# Side-chain requirements for a nanobody against a bacterial zinc-binding protein

A protein surface rich in charged and polar groups is well solvated, and a binder must compensate for the water it displaces there. The site considered here, on a bacterial zinc-binding protein, poses this problem. Its helices and loops place arginine and glutamate beside methionine, phenylalanine and exposed backbone, so nonpolar surface has to be covered without stranding polar groups. The binder is a 124-residue nanobody (VHH). None of its versions has been made or assayed, and all structures and effects on binding are computed.

Target sequence: MSVQCACSAAPKLVFSCSGAADVGEIADQAVRLVSREGRGKMFCLAGIGGRVSGIMRSTEAASGIVAVDGCPLNCARKSLEEAGFTEFKHVQLAALGLNKGQSAVTQESIRLVADSVNAMLDAV

Starting nanobody: QVQLVESGGGLVQAGGSLTLSCVASGRTDSLMLTGWFRQAPGKEREFVAAIYSYSGGTNYADSVKGRFTISRDDAKNTVYLQMNSLKPEETAVYYCAAARKFSREWSVEKADYWGQGTQVTVSS

Predicted complex (target, then binder):
């Protein structure tokens, strides 16, 4: 049995809202892009909502958390807060000029949000 | 609501050991952390130890590190404080406390629920 290294830092986690609107799609795709690029790990917001023990455990252990919300309902932020997590950075797409119903889902808009998320990950 | 009931306090010689128990009942699934505070005569209530609900991670006051161990038994909804190498200055009322919000640095102000306290007296 191999010895596992216990000295690695816990990952930084990114939670995206699951909204169906244009801004929700942009937020989801941006967080997936961030995760593929390796700056943070996209994590399951539904597991926060359901208090799924493995998701909750990993979130307690995270070295930093970024929540990303497409619309002003702030489902990702509220889900984390309802589960007892209040220490995280928050990206709201409206603050980036991306408003619900007025935001084309394009490579440009996805990149804009991913860059903001990466900046927040550096600050956590 | 959550009710916390402490037990296990008593008189012990300096250098001795004692185990405190805290039984939680009610809506305990809402708790993010449970732990212990103490209040010596004429002093303010101070943090002793905490255990996190999902990760099982622990945090200790510097004054008790290496001598006190917090643990839990989820089947019994019970949190334990094993106190070894007790010193006379650790004479205090020990309170079980719990919170609904995760915090890496816990304090009296962040505790939502309190037990009635159990007296620990360490004789020289």
């Amino acid at each position: 049995m191999s010895v596992q290294c216990a000295c690695s830092a816990a990952p930084k986690l990114v939670f995206s809202c699951s909204g169906a609107a244009d801004v929700g799609e942009i937020a989801d795709q941006a967080v997936r892009l961030v995760s593929r690029e390796g700056r943070g790990k996209m994590f399951c917001l539904a597991g926060i909502g359901g208090r799924v023990s493995g998701i909750m455990r990993s979130t307690e252990a995270a070295s930093g958390i970024v929540a990303v919300d497409g619309c002003p309902l702030n489902c990702a932020r509220k889900s984390l807060e309802e589960a007892g997590f209040t220490e995280f950075k928050h990206v709201q797409l409206a603050a980036l000029g991306l408003n619900k119903g007025q935001s084309a889902v394009t490579q440009e808009s996805i990149r804009l949000v991913a860059d903001s998320v990466n900046a927040m990950l550096d600050a956590v | 609501q959550v009710q916390l009931v402490e037990s296990g306090g008593g008189l012990v010689q300096a250098g001795g050991s004692l185990t405190l128990s805290c039984v939680a009942s009610g809506r305990t699934d809402s708790l993010m952390l449970t732990g212990w505070f103490r209040q010596a005569p004429g002093k303010e209530r101070e943090f002793v130890a905490a255990i996190y609900s999902y990760s099982g991670g622990t945090n200790y006051a510097d004054s008790v590190k290496g001598r006190f161990t917090i643990s839990r038994d989820d089947a019994k909804n019970t949190v334990y404080l094993q106190m070894n190498s007790l010193k006379p200055e650790e004479t205090a009322v020990y309170y079980c406390a719990a919170a609904r919000k995760f915090s890496r640095e816990w304090s009296v102000e962040k505790a939502d629920y309190w037990g009635q306290g159990t007296q620990v007296t360490v004789s020289s």

Residues are numbered sequentially along each chain, without an antibody scheme. In the starting model, the binder's CDR2 meets a target helix: Tyr54 lies against the target's Ser53, Met56, Arg57 and Glu60, and both Tyr54 and Ser55 hydrogen-bond to Glu60. Met32 of CDR1 rests on the target's Met56 and Phe85. In CDR3, Phe102 contacts the target's Glu60 and Phe85 and pairs its backbone with that of Gly84, while Arg104 hydrogen-bonds to the target backbone at Ala62.

Each mutant is built from and compared with the working design, meaning the best design up to that point.

## CDR2 and CDR3 across the helix and loop

The first mutant combines Tyr52→Leu with Ser103→Arg and is expected to be a weaker binder than the starting design. The original residues only graze the target, Tyr52 at Glu60 and Ser103 at Glu87. The mutant cannot be placed reliably on the target, so its contacts offer no explanation, and neither edit is kept.

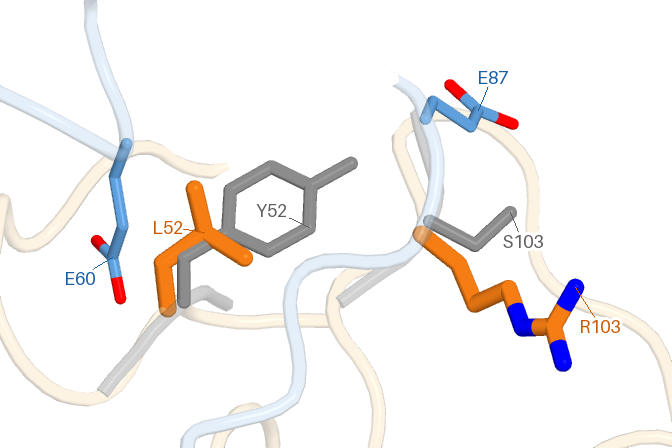
Tyr52→Leu and Ser103→Arg near target Glu60 and Glu87, with old side chains in gray, new ones in orange and target residues in blue. Throughout, dashed lines are the polar contacts of just the one model drawn; the text counts only contacts that most of the models share.

Tyr54→Trp is expected to enhance affinity. Tryptophan preserves the tyrosine's helix contacts and its backbone hydrogen bond to Glu60, and also reaches the target's Arg51. Elsewhere, the binder's Met32 gains contact with target Gly84. The larger indole ring probably covers more of the methionine and of the aliphatic stretches of the charged side chains. This mutant becomes the working design.

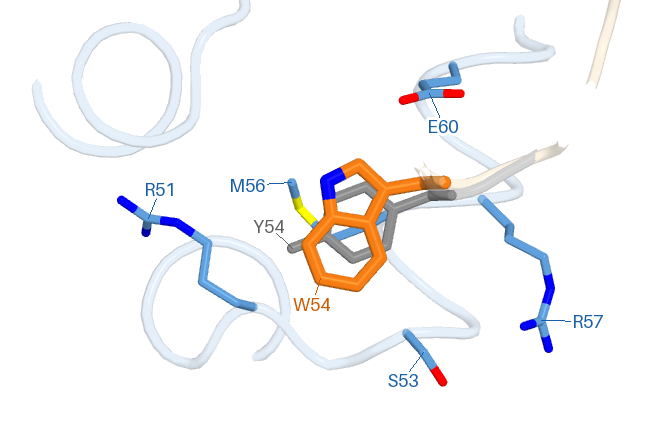
Tyr54→Trp beside target Arg51, Ser53, Met56, Arg57 and Glu60.

With Lys101→Tyr in CDR3, the nanobody is expected to be a stronger binder. Lysine touches the target's Thr86, whereas tyrosine lies against Gly84 as well. Glycine leaves the backbone accessible, and a flat ring plausibly covers it better than a flexible, charged chain does. Tyr101 is carried forward.

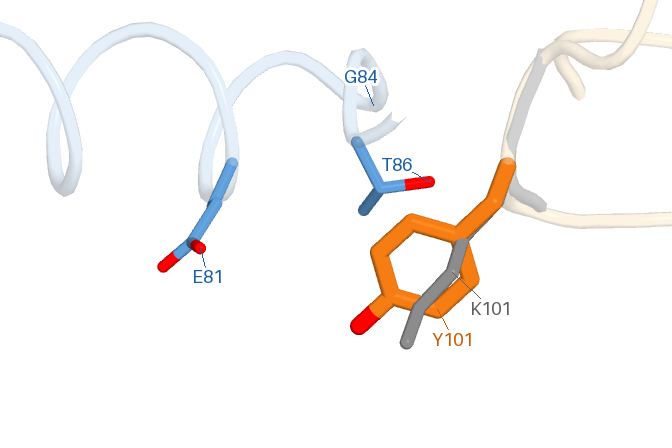
Lys101→Tyr with target Glu81, Gly84 and Thr86.

Ser103→Asp is expected to reduce affinity. In the working design, Ser103 now hydrogen-bonds to the target's Glu87. Aspartate instead forms a salt bridge with target Arg57, and the nanobody sits in a different pose. Repulsion from Glu87 may disfavor the original arrangement, and the new ion pair apparently does not compensate. Serine stays.

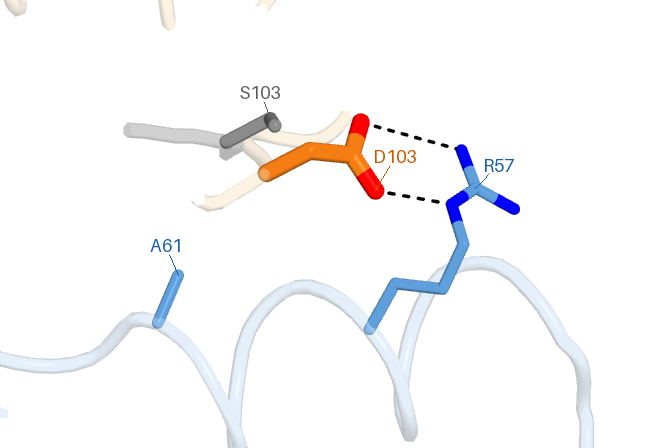
Ser103→Asp with target Arg57 and Ala61, the earlier binder superimposed on the new pose.

The mutant carrying Tyr52→Ser and Phe102→Asn is expected to be a much weaker binder, and is set aside. Tyr52 has only marginal contact with the target's Glu60, but Phe102 sits against Glu60 and Phe85 and bonds to the Gly84 backbone. No dependable bound structure emerges for the mutant. Loss of the aromatic contact with Phe85 is a reasonable suspect, although the two edits are not separated.

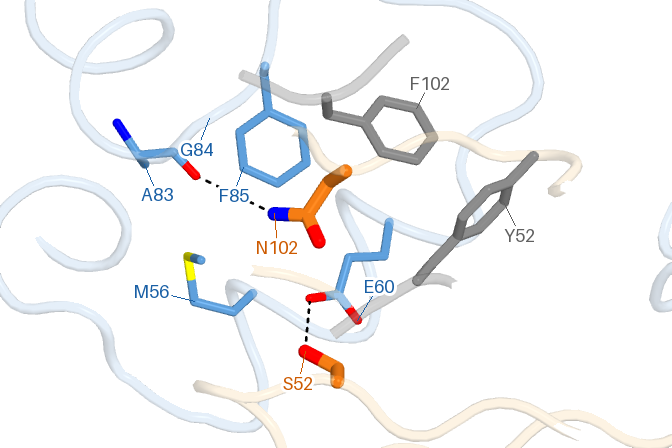
Tyr52→Ser and Phe102→Asn with target Met56, Glu60, Ala83, Gly84 and Phe85.

Together, Asp29→Ser in CDR1 and Ser53→Lys in CDR2 are expected to enhance affinity. Binder position 29 has no persistent target contact before or after, and position 53 merely brushes the target's Glu60 in both forms, so the contacts do not account for the gain. Both edits make the nanobody more positive, which might help near the target's glutamates, but an effect on loop shape is also possible. Both enter the working design.

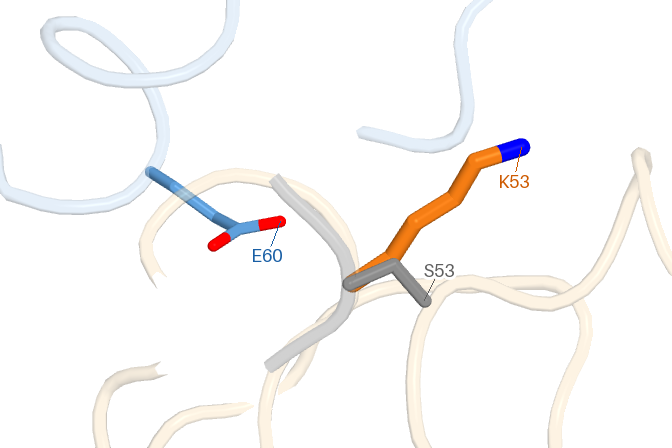
The binder's Ser53→Lys edit near target Glu60.

## Positions 54 and 101, facing Met56 and Gly84 of the target

Trp54→Ile is expected to reduce affinity sharply. Isoleucine still meets the target's Met56, Arg57 and Glu60 and retains the backbone hydrogen bond, but it falls short of target Arg51 and Ser53. Hydrophobicity alone therefore seems insufficient, as a compact branched chain cannot span the surface that an indole covers. Trp54 is retained.

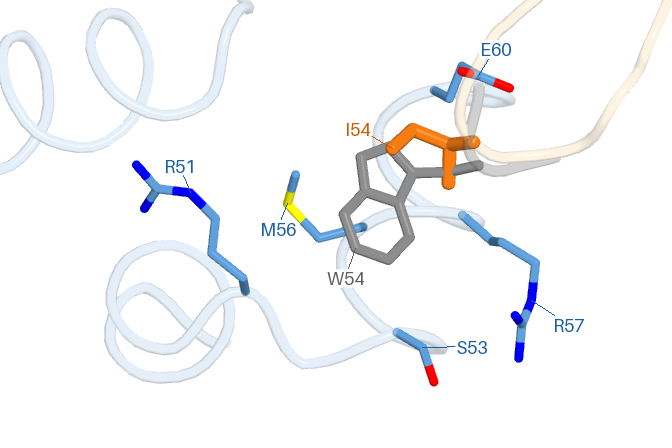
Trp54→Ile against target Arg51, Ser53, Met56, Arg57 and Glu60.

Tyr101→Phe is expected to leave affinity essentially unchanged. Either ring rests on the target's Gly84 and Thr86, which suggests that the ring supplies the benefit and the hydroxyl adds little. The working design keeps tyrosine.

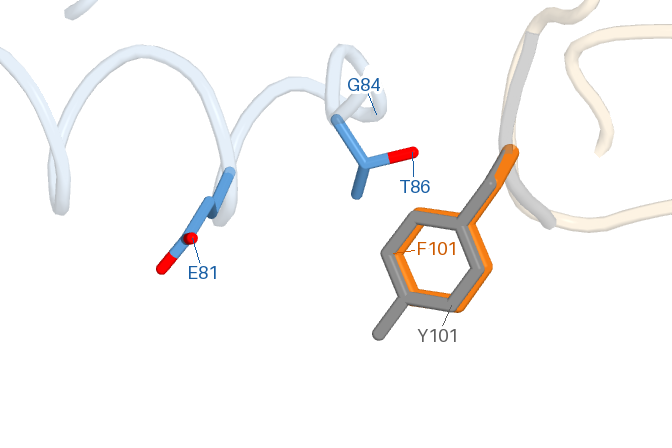
Tyr101→Phe with target Glu81, Gly84 and Thr86.

Pairing Trp54→Ile with Arg100→Gln gives a mutant that is expected to be a far weaker binder. Isoleucine again loses the target's Arg51 and Ser53, while position 100 only skims target Gly84 as either residue. The binder's Arg104 gains a hydrogen bond to the target backbone at Ala61, without rescuing the result. Since Trp54→Ile is so costly alone, little can be inferred about Gln100. Neither edit is adopted.

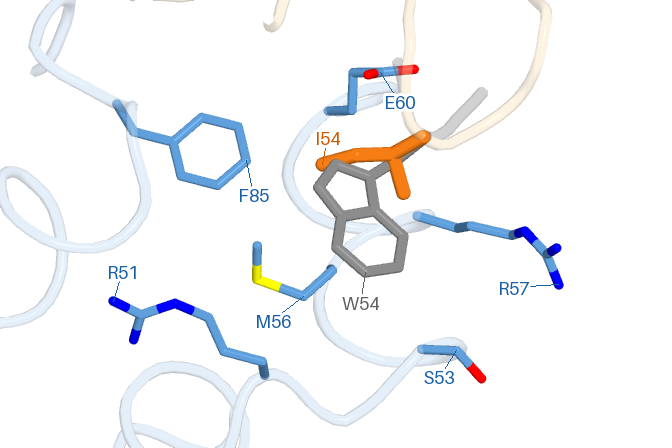
Trp54→Ile with target Arg51, Ser53, Met56, Arg57, Glu60 and Phe85.

Trp54→Tyr with Tyr101→Arg is expected to reduce affinity. In this model, Tyr54 lacks tryptophan's contacts with target Arg51 and Ser53. Arg101 holds the target's Thr86 but gives up Gly84, as does the binder's Met32. The loss is consistent with the earlier single edits at these positions, with arginine resembling the original lysine, and the working design stands.

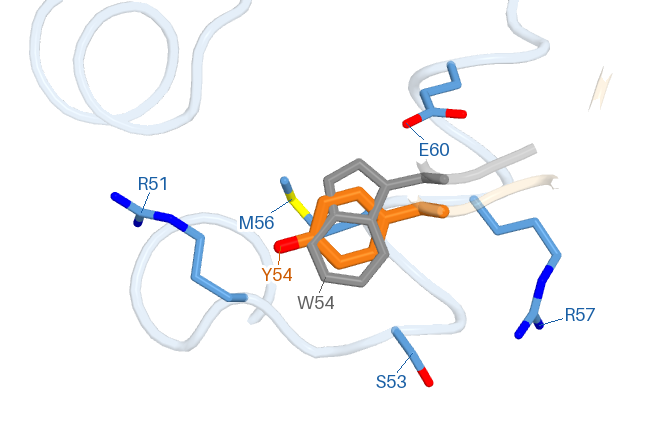
Trp54→Tyr beside target Arg51, Ser53, Met56, Arg57 and Glu60.

## Around the target's Glu60 and Glu87

The mutant with Ser55→Gln and Ser103→Asn is expected to be a much weaker binder. Both serines hydrogen-bond to target glutamates, Ser55 to Glu60 and Ser103 to Glu87. The longer amides may not fit where a small hydroxyl does, but the mutant's placement is too uncertain to show this or to apportion the loss. Both edits are dropped.

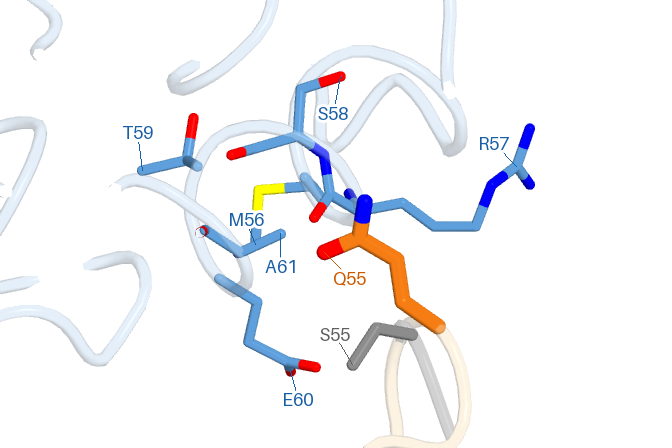
Ser55→Gln with target residues Met56 through Ala61, the mutant superimposed on the earlier design's pose.

Introducing Trp54→Leu and Ser55→Leu is expected to reduce affinity greatly. Leu54 loses the target's Arg51 and Ser53, although it adds a backbone hydrogen bond to Arg57. Leu55 lies against target Arg57, Glu60 and Ala61 and keeps its backbone bond to Glu60, but cannot replace the bond made by the serine hydroxyl. The new contacts apparently do not repay the combined loss of ring and hydroxyl, and the mutant is discarded.

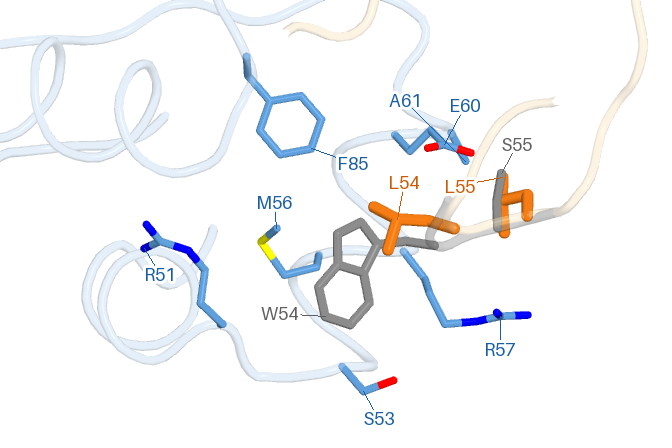
Trp54→Leu and Ser55→Leu with target residues including Arg51, Met56, Arg57, Glu60 and Ala61.

With Phe102→Ile, the nanobody is expected to be a weaker binder. Isoleucine keeps the contacts with target Glu60 and Phe85 and the backbone pairing with Gly84, and the binder's Arg104 even gains a backbone hydrogen bond to target Glu87. The contacts thus leave the loss unexplained, though a flat ring may fit against Phe85 more closely than a branched chain. Phe102 remains.

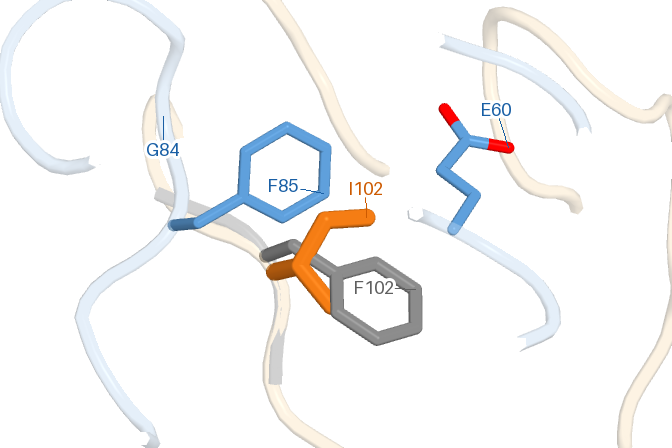
Phe102→Ile with target Glu60, Gly84 and Phe85.

## The helix-facing side of CDR2 and its neighboring loops

Trp54→Ile together with Tyr101→His is expected to reduce affinity by a wide margin. Histidine maintains contact with the target's Gly84 and Thr86, while isoleucine once more misses target Arg51 and Ser53. The edit at position 54 could suffice to explain the result, leaving the effect of histidine unresolved. Neither is kept.

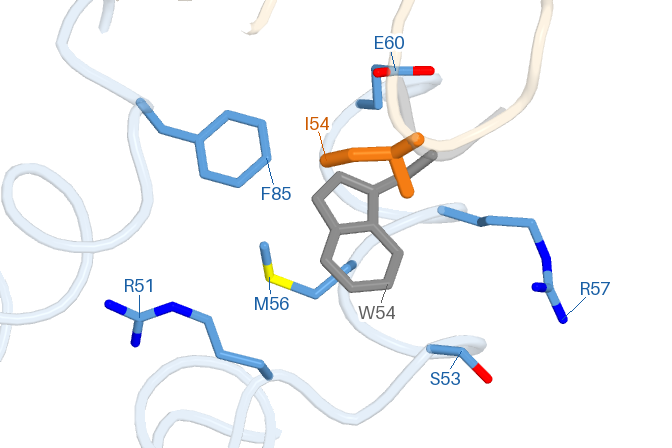
Trp54→Ile among target Arg51, Ser53, Met56, Arg57, Glu60 and Phe85.

The mutant with Lys53→Ser and Trp54→Tyr, which restores the starting CDR2, is expected to be a far weaker binder. Binder position 53 stays at the fringe of the target's Glu60, and tyrosine lacks the reach to target Arg51 and Ser53. The binder's Met32 gains contact with target Met56. The smaller ring probably contributes, and the size of the loss hints that Lys53 matters too, although no mutant isolates it. The working design is unchanged.

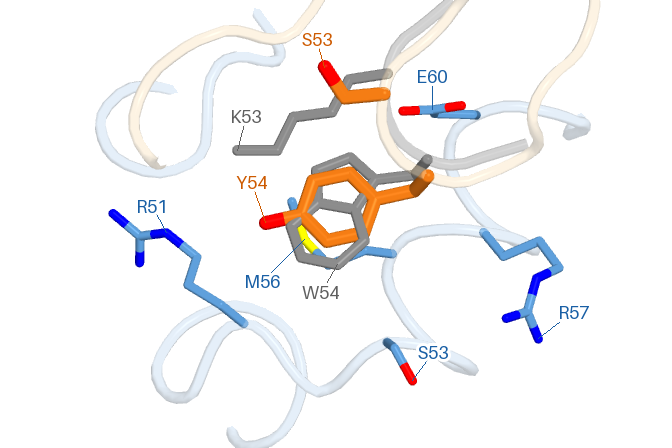
The binder's Lys53→Ser and Trp54→Tyr edits with target Arg51, Ser53, Met56, Arg57 and Glu60.

Combining Trp54→Gln and Tyr101→Thr is expected to reduce affinity severely. Glutamine keeps the target's Met56, Arg57 and Glu60 but not its Arg51 or Ser53, and threonine still touches target Gly84 and Thr86. Both positions exchange a ring for a smaller polar group, which probably buries less nonpolar surface. The two aromatic residues stay.

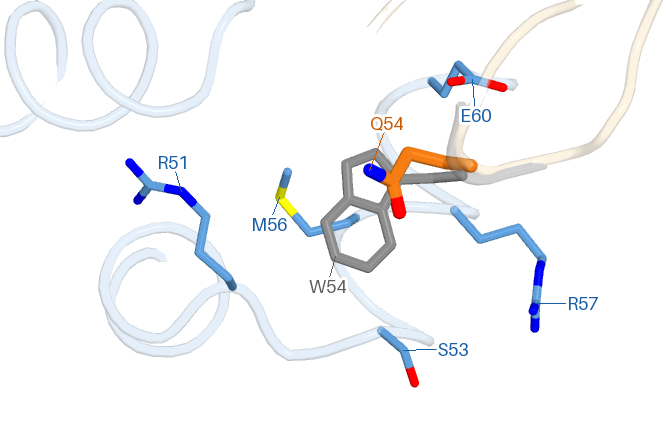
Trp54→Gln beside target Arg51, Ser53, Met56, Arg57 and Glu60.

With Leu33→Ile in CDR1 and Ser55→Thr in CDR2, the nanobody is expected to be a stronger binder. Threonine retains the backbone and side-chain hydrogen bonds to the target's Glu60 and now also nestles against Arg57 and Glu60. Position 33 makes no lasting target contact in either form. Adding a methyl group while preserving the hydroxyl is a plausible source of the gain, but an indirect contribution from Ile33 cannot be excluded. Both edits are carried forward.

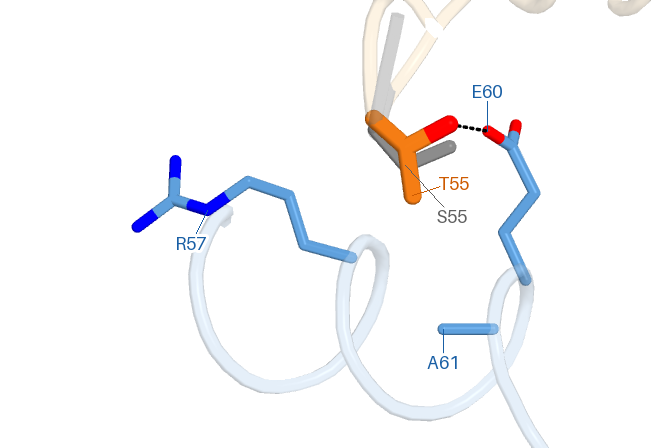
Ser55→Thr with target Arg57, Glu60 and Ala61.

## The interface as a whole

The best design overall carries Asp29→Ser, Leu33→Ile, Ser53→Lys, Tyr54→Trp, Ser55→Thr and Lys101→Tyr. It is expected to be a much stronger binder than the starting nanobody, and its interface is predicted with confidence.

Final nanobody: QVQLVESGGGLVQAGGSLTLSCVASGRTSSLMITGWFRQAPGKEREFVAAIYKWTGGTNYADSVKGRFTISRDDAKNTVYLQMNSLKPEETAVYYCAAARYFSREWSVEKADYWGQGTQVTVSS

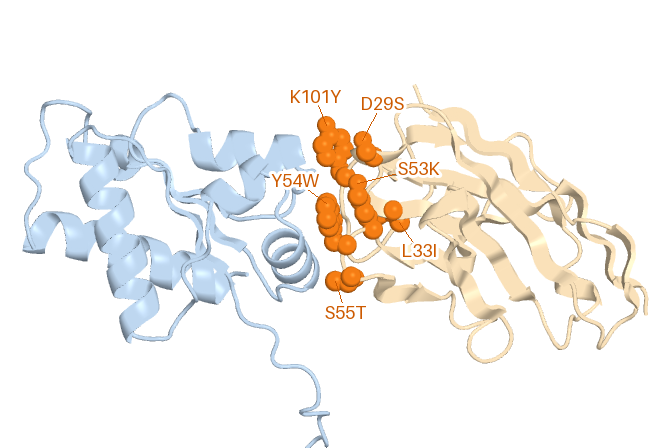
The final complex, with the target in pale blue, the binder in pale orange and side chains that differ from the start as orange spheres.

In this model, the binder's Met32 lies against target Gly84 and Phe85, Arg104 bonds to the target backbone at Ala62, and Lys110 forms a salt bridge with target Glu87. Trp54 covers the target's Ser53, Met56, Arg57 and Glu60 but no longer shows the contact with Arg51, so its advantage probably lies in broad coverage of the helix more than in that particular partner.

Against this target, the predictions favor aromatic rings over the helix and loop, with small hydroxyl groups facing the glutamates. On the binder, this means tryptophan at position 54, tyrosine or phenylalanine at 101 over the target's Gly84 and Thr86, and phenylalanine at 102 against its Phe85. Threonine or serine at 55 suits target Glu60, and serine at 103 suits target Glu87. Ser29 with Lys53, and Ile33 with Thr55, are supported only as pairs.

The predictions most clearly disfavor a smaller side chain at position 54, even a hydrophobic one. They also argue against isoleucine at 102, a negative charge at 103 and a flexible cation at 101. On the weaker evidence of paired edits, they discourage giving up the hydroxyl at 55 or replacing Tyr52.